# Varying a minibinder against nuclear protein SET

The target is nuclear protein SET: MNQSFVIKKSKIAGSGVFANKEIEKGQTICFLNGELCSLGEILKRVNEGKEEPSDPLGVDDEEYLDLDEVSRTFNHSCDPNSFIRGKNELVAIRDINKGEEITYDYSTTMNDNKEKIENAGRELWTCTCRCGSRNCRGIIDQFKTLPENIRQYYISNKFIPDFMLRKFT

The starting minibinder is: MSAPARELERIVRQVEDYAETGDGTLEQVEELLAEIFRFRRAHKGELQYSYDVHLAYKQLRWIRKYLKLKEAAQ

Here is the predicted structure of the unmutated complex.
């Protein structure tokens, strides 16, 4: 872990990544890294008990990064202070103080092929959300299920990765 | 309380105990991870368990990481 971040117990879920110094709005925080995998490979790993469905990061149609340990430690928030730019660049939406947990909205990368996943005997990952934000949606789910105003906020500010911009604009 | 709810509560308590005490071994943590995966598979689509499953997995994965680092440092 570089000195800009520290991993600690999170009030959101398990462990989280926290700012170890101030981060300015618009600054690159880090790149989320992992092995590039097809949907088929991810499903194989899940079926073999080698992957949890919540961990891969969507980066294109049926393409995922099987995130490394540090990258998969960033938690979801419905009122995030960060977002994914491009493919896997984590960027501050606003100034982040030292000691603040760094979060992004997982839904902004979630456009999974429901039909293929269900035909393979699996279900889309969804999860009740207890992130604690005032505007908490209560659930972590696919981008298309977000309320219209929230989708438009993300789209108009380009606070979603490139593949999602291509899909929803 | 249903049988699945009791099973999940036991797993969550055990993960919380390991997180708080630091007493778990790598083998015990790996077994608990396997239990979580089996539980998730057996209860697909049951959203009422989704938060606790997610929480237990996240805590346990990090405990495993900590234990591996501790072992490597010795």
């Amino acid at each position: 872990m570089n000195q800009s971040f520290v991993i600690k117990k999170s009030k959101i879920a398990g462990s989280g990544v926290f700012a170890n110094k101030e981060i300015e709005k618009g600054q690159t925080i880090c790149f989320l890294n992992g092995e590039l995998c097809s949907l088929g490979e991810i499903l194989k790993r899940v079926n073999e008990g080698k992957e949890e469905p919540s961990d891969p990061l969507g980066v294109d149609d049926e393409e995922y990064l099987d995130l490394d340990e540090v990258s998969r430690t960033f938690n979801h928030s419905c009122d995030p202070n960060s977002f994914i730019r491009g493919k896997n660049e984590l960027v501050a939406i606003r100034d982040i103080n030292k000691g603040e947990e760094i979060t992004y909205d997982y839904s902004t990368t979630m456009n999974d092929n429901k039909e293929k996943i269900e035909n393979a005997g699996r279900e889309l990952w969804t999860c009740t959300c207890r992130c604690g934000s005032r505007n908490c949606r209560g659930i972590i789910d696919q981008f298309k299920t977000l309320p219209e105003n929230i989708r438009q906020y993300y789209i108009s500010n380009k606070f979603i990765p490139d593949f999602m911009l291509r899909k929803f604009t | 309380m249903s049988a699945p709810a009791r099973e999940l509560e036991r797993i969550v308590r055990q993960v919380e105990d390991y997180a708080e005490t630091g007493d778990g071994t790598l083998e015990q943590v790996e077994e608990l991870l396997a239990e979580i995966f089996r539980f998730r598979r057996a209860h697909k689509g049951e959203l009422q368990y989704s938060y606790d499953v997610h929480l237990a997995y996240k805590q346990l994965r990090w405990i495993r990481k900590y234990l591996k680092l501790k072992e490597a440092a010795q």

Every structure and outcome here is a computed prediction, with no experiment to confirm it.

## Design 1: L55M

Leu55, in the binder's third helix, rests against the target's Ala13. Computationally, the binder carrying L55M binds comparably to the starting design, which remains the baseline. Methionine keeps that contact, suggesting that one greasy side chain does as well as the other.

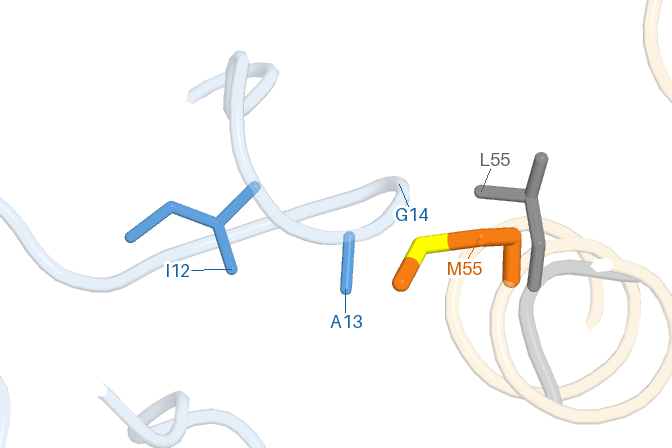
L55M, with the old side chain gray, the new one orange, and target residues Ile12, Ala13 and Gly14 blue. Dashes in these pictures mark polar contacts in a single prediction; only those that persist from model to model count as bonds in the text.

## Design 2: L47S

Leu47, early in binder helix 3, lies along the target's Thr126, Cys127 and Thr128. The L47S replacement seems to hurt predicted binding and is dropped. The binder can no longer be placed reliably, so contacts offer no explanation, though serine may be too short to cover this patch.

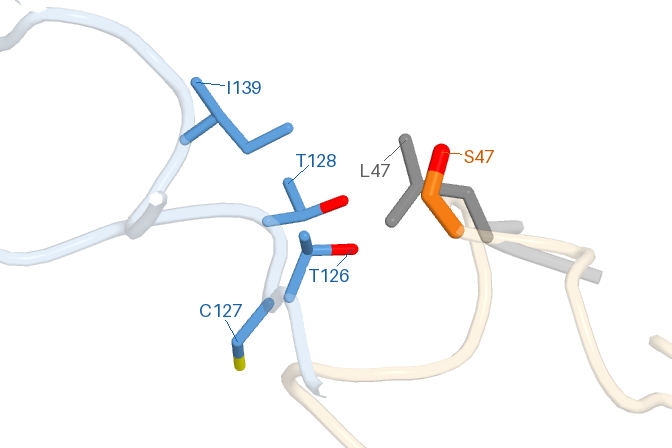
L47S beside target residues Thr126, Cys127, Thr128 and Ile139.

## Design 3: H54Q

His54, on binder helix 3, sits against the target's Trp125 and Cys127. Modeling suggests that H54Q loosens binding, so histidine stays. The new arrangement is uncertain, but glutamine plausibly lacks the flat ring that suits these neighbors.

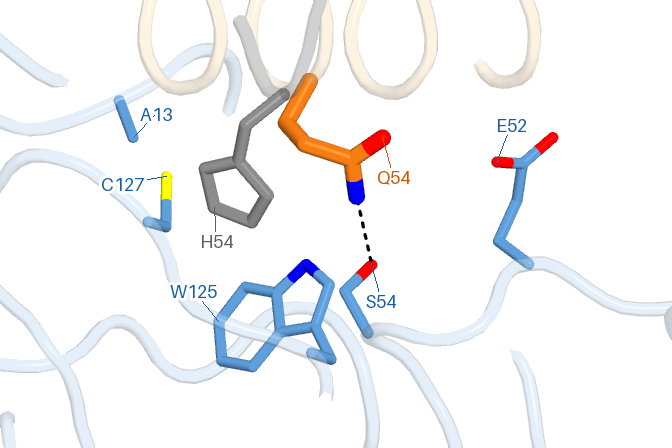
H54Q near target residues Trp125 and Cys127.

## Design 4: R61M

Arg61, on binder helix 3, forms salt bridges with the target's Asp55 and Glu69. It also hydrogen bonds to target Thr73 and the backbone of Arg72, despite sharing the latter's charge. With R61M, the predicted interface is likely worse than the baseline's, and the replacement is discarded. No dependable structure emerges, although methionine cannot supply those polar links.

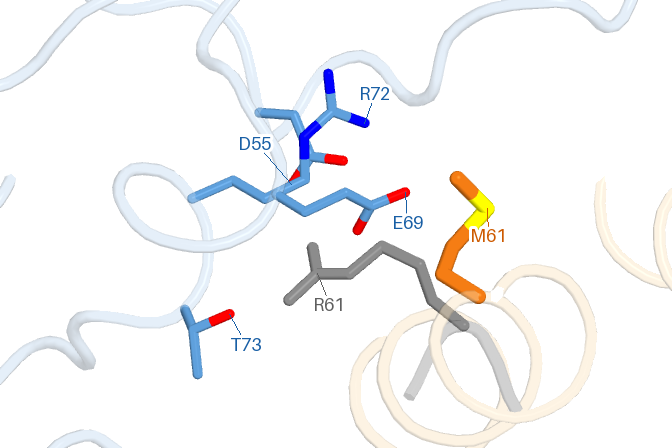
R61M among target residues Asp55, Glu69, Arg72 and Thr73.

## Design 5: L55D

Binder Leu55, which touches target Ala13, now becomes aspartate. Carrying L55D, the design is predicted to be a far stronger binder, and it becomes the baseline.

The aspartate hydrogen bonds to the backbone of target Gly14. Nearby, binder Leu47 gains contacts with target Thr128 and Ile139, and binder Tyr51 settles against Thr128. Since methionine made little difference, this target loop appears to prefer a short hydrogen bond acceptor to nonpolar bulk.

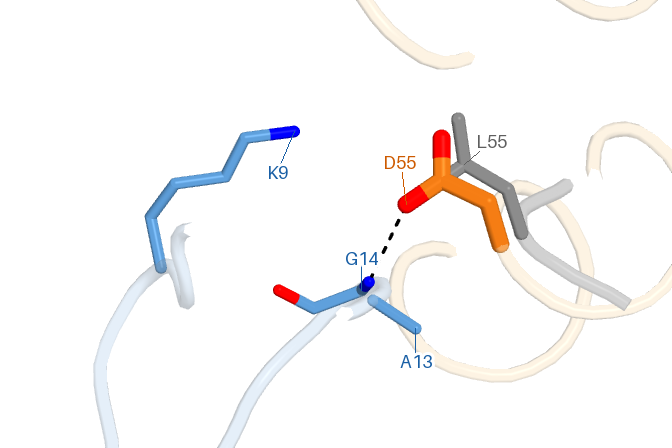
L55D beside target residues Lys9, Ala13 and Gly14.

## Design 6: R61N

Asparagine replaces binder Arg61, which still pairs with the target's Asp55 and Glu69. The expected effect on affinity is detrimental, so the baseline stands. Asn61 manages a hydrogen bond to Glu69, but a neutral amide probably cannot make up for the lost salt bridges.

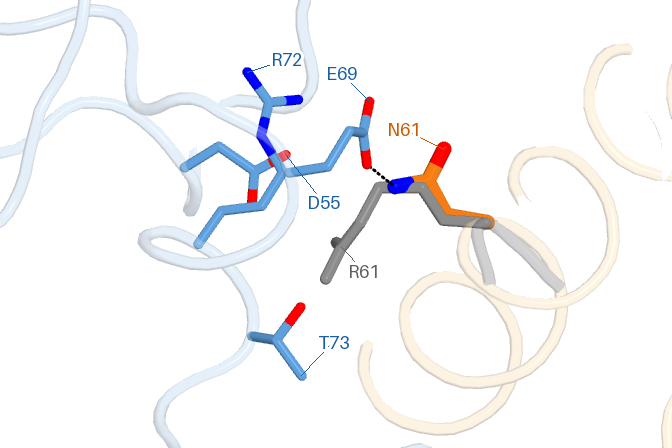
R61N with target residues Asp55, Glu69, Arg72 and Thr73.

## Design 7: W62H

Trp62, on binder helix 3, covers the target's Ile7, Ser15 and Glu69. Computationally, the W62H design binds far less favorably than the baseline and is set aside. Histidine hardly reaches those residues, and binder Tyr51 and His54 lose their packing against target Thr128 and Trp125, respectively. The larger ring may help seat the whole helix.

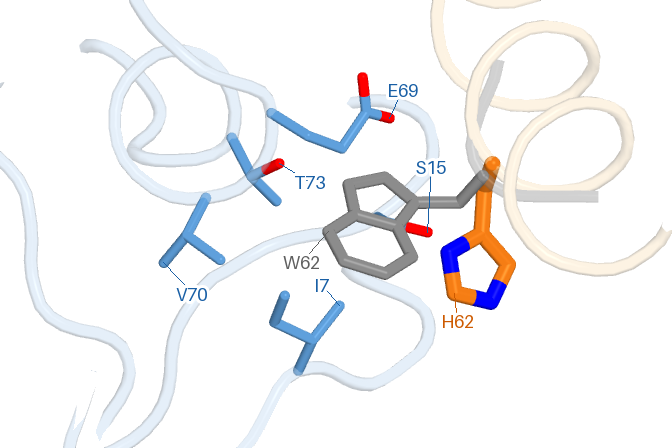
W62H facing target residues Ile7, Ser15 and Glu69.

## Design 8: K44E

Lys44, in the binder loop before helix 3, hydrogen bonds to the backbone of target Gly121 and touches Glu123. The K44E replacement seems to help predicted binding and joins L55D in the baseline.

Glu44 lies against target Arg122 and Glu123 and forms a salt bridge with the arginine. That charge pairing likely outweighs the loss of a hydrogen bond between binder Gly45 and target Glu123.

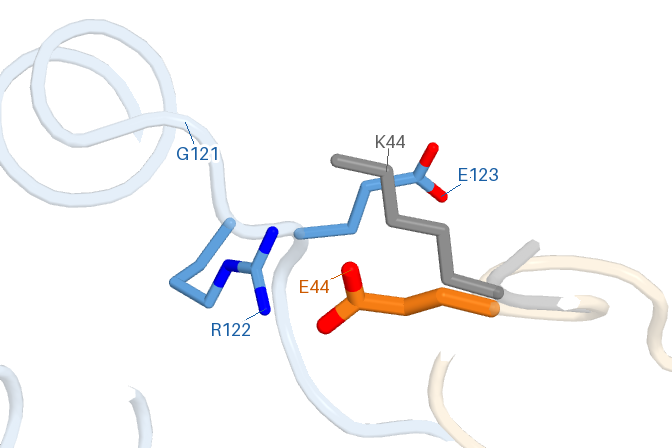
K44E alongside target residues Gly121, Arg122 and Glu123.

## Design 9: R61D+Y66L

Both replacements fall in binder helix 3. Arg61 pairs with target Asp55 and Glu69 but crowds the positive Arg72, while Tyr66 has no lasting target contact. The modeled complex suggests that R61D+Y66L tightens binding, and both are carried forward.

Asp61 forms a salt bridge with Arg72, though it sits near the target's negative Asp55. Leu66 finds no steady partner, and binder Trp62 trades target Thr73 for Val70. Given the methionine and asparagine results, position 61 may need a salt bridge, which either charge can find here. Neither replacement is tested alone, however, so the gain belongs to the pair.

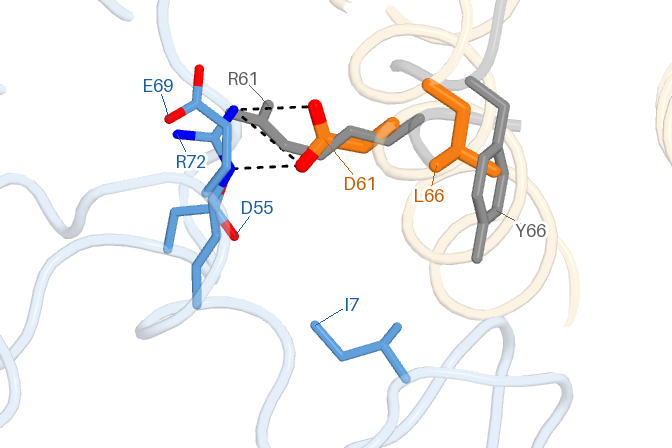
R61D+Y66L with target residues Ile7, Asp55, Glu69 and Arg72.

## Design 10: L47Q

Binder Leu47 now touches target Cys127 and Ile139, and its backbone hydrogen bonds to Thr128. The predicted interface with L47Q is likely on a par with the baseline's, so leucine stays. Glutamine hydrogen bonds to target Thr126 and Thr128. Unlike serine, it may reach far enough to exchange lost packing for polar contacts.

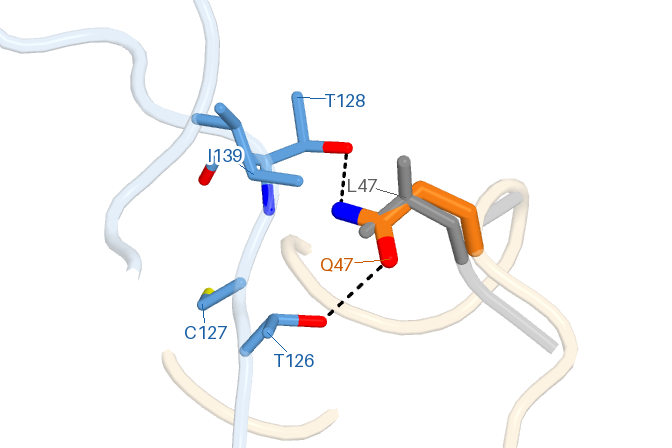
L47Q beside target residues Thr126, Cys127, Thr128 and Ile139.

## Design 11: S50V

Ser50, on binder helix 3, nestles against target Cys127 and hydrogen bonds to the backbone and side chain of Thr128. Carrying S50V, the design is predicted to be a much weaker binder and is dropped.

Valine still touches Cys127 but has no hydroxyl for those bonds, and binder Leu47 loses its hold on target Cys127, Thr128 and Ile139. The small, polar serine probably anchors this end of the helix.

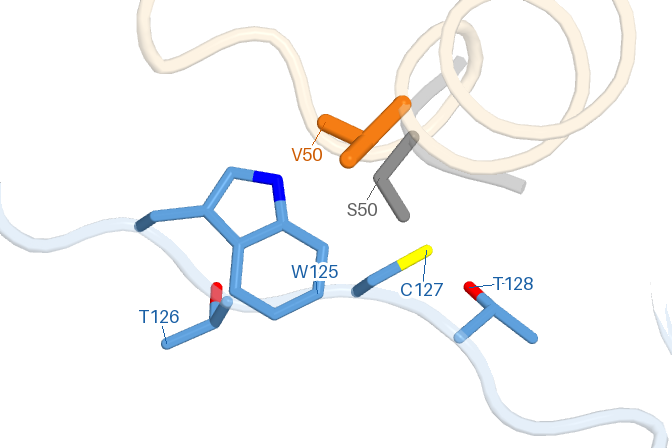
S50V against target residues Trp125, Thr126, Cys127 and Thr128.

## Design 12: R40E+L47K

Arg40, on binder helix 2, forms a salt bridge with target Glu52 and touches Pro53, while binder Leu47 meets target Cys127 and Ile139. No appreciable effect on affinity is expected from R40E+L47K, and neither replacement is kept.

Glu40 still touches Pro53 but faces a like charge in Glu52, and Lys47 retains only the backbone bond to target Thr128. New contacts, from binder Phe37 to target Glu52 and binder Tyr57 to target Arg72, may compensate.

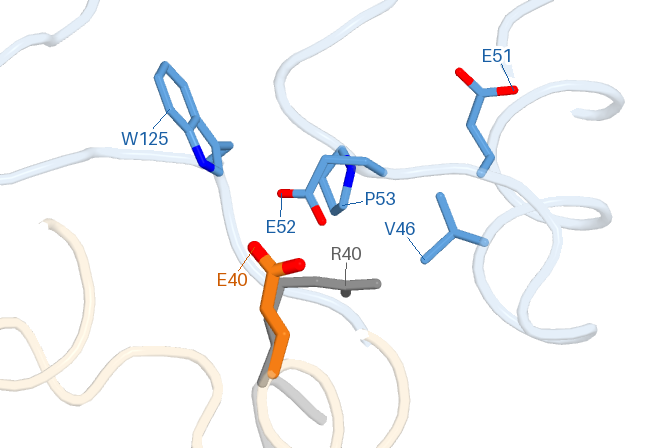
R40E near target residues Glu51, Glu52 and Pro53.

## Design 13: I63L+K65Y

On binder helix 3, Ile63 makes no consistent target contact and Lys65 leans on target Glu69. Computationally, the I63L+K65Y design binds about as well as the baseline, which is retained. Leu63 is likewise unengaged and Tyr65 takes over the Glu69 contact, which may be why little changes.

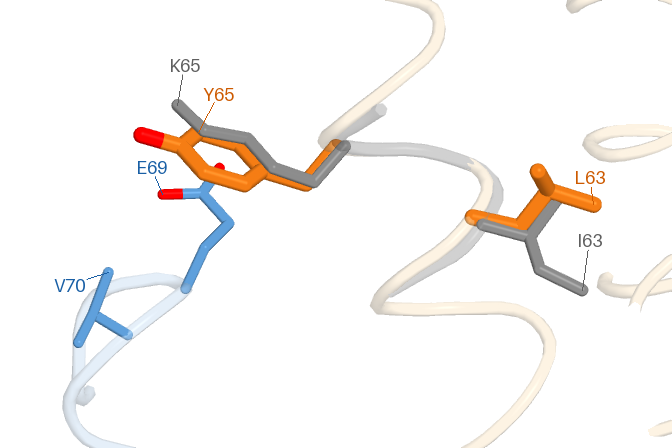
I63L+K65Y with target residues Glu69 and Val70.

## Design 14: K58Q

Lys58, midway along binder helix 3, hydrogen bonds to target Asn75 and the backbones of Arg72 and Thr73. The K58Q replacement seems to weaken predicted binding, so lysine stays.

Glutamine keeps the Thr73 and Asn75 bonds and reaches target Gly14 and Ser15, but loses Arg72. Binder Arg41 and Glu44 also lose bonds to the target backbone. The contacts give no clear verdict, though a charged amine may suit these backbone oxygens better.

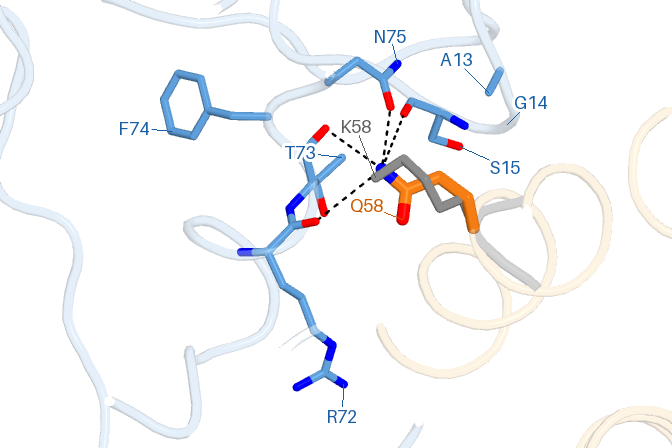
K58Q among target residues Gly14, Ser15, Arg72, Thr73 and Asn75.

## Design 15: R41N

Arg41, on binder helix 2, hydrogen bonds to the backbone of target Asn47 and presses against the like-charged Arg122. The modeled complex suggests that R41N leaves binding essentially unchanged, and it is not adopted. Asparagine hydrogen bonds to target Arg122 and the Val46 backbone instead. Any relief from repulsion may be offset by binder Arg40, now close to Arg122.

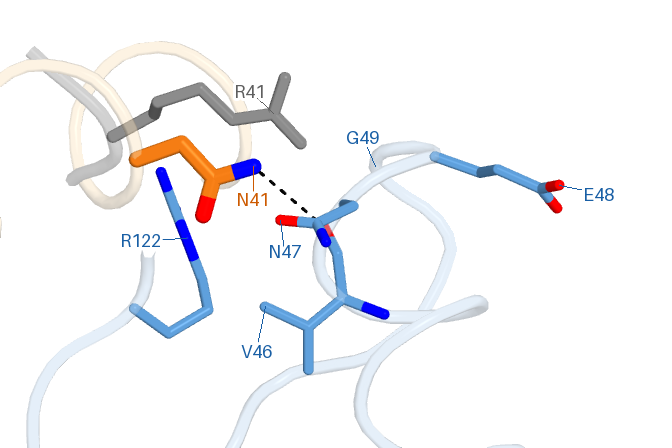
R41N near target residues Val46, Asn47 and Arg122.

## Design 16: K65Y

Binder Lys65, resting on target Glu69, is now replaced by tyrosine on its own. The predicted interface is likely equal to that of the baseline, which stands. Tyrosine keeps the Glu69 contact while binder Trp62 loses its own, as in the paired design. A positive charge appears unnecessary here.

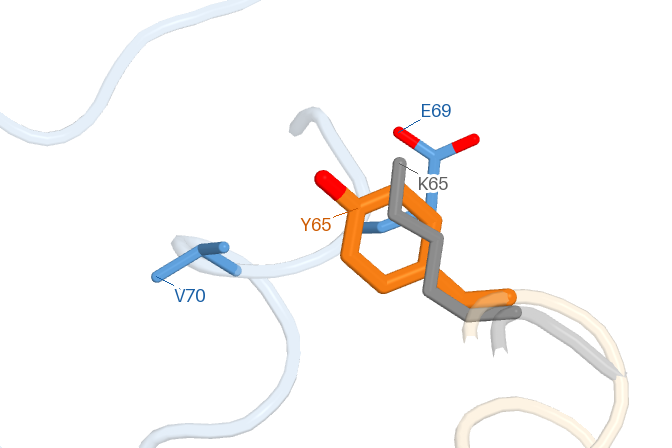
K65Y beside target residues Glu69 and Val70.

## The design carrying K44E+L55D+R61D+Y66L

The best design overall, predicted to bind far better than the start, is: MSAPARELERIVRQVEDYAETGDGTLEQVEELLAEIFRFRRAHEGELQYSYDVHDAYKQLDWIRKLLKLKEAAQ

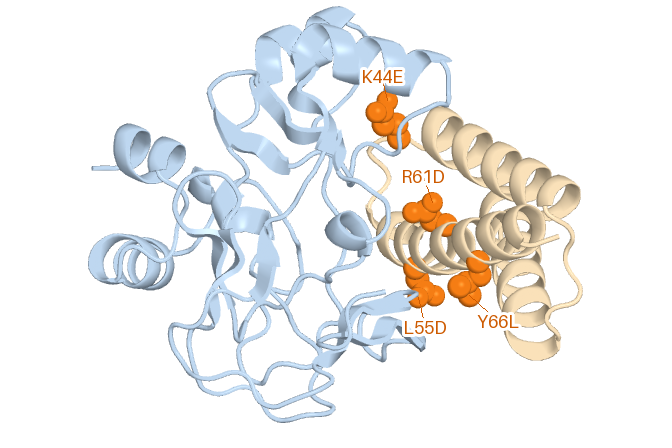
The final complex, with the target pale blue, the binder pale orange, and the side chains changed by K44E+L55D+R61D+Y66L as orange spheres.

## What SET wants from a binder

The predictions favor an interface carried by binder helix 3, with polar side chains that engage the target's backbone: aspartate at 55 for Gly14, serine at 50 for Thr128, and lysine at 58 for Arg72 and Thr73. They also favor rings at two binder positions, histidine at 54 against target Trp125 and tryptophan at 62 over target Ile7 and Ser15.

Acidic residues appear to suit the target's arginines, with binder Glu44 meeting Arg122 and binder Asp61 meeting Arg72, although Asp61 is only assessed alongside Leu66. Binder positions 41 and 65 look more forgiving, and 47 accepts longer polar side chains as well as leucine.

The predictions argue against serine at 47, valine at 50, glutamine at 54 or 58, nonpolar side chains at 55, neutral ones at 61, and a smaller ring at 62.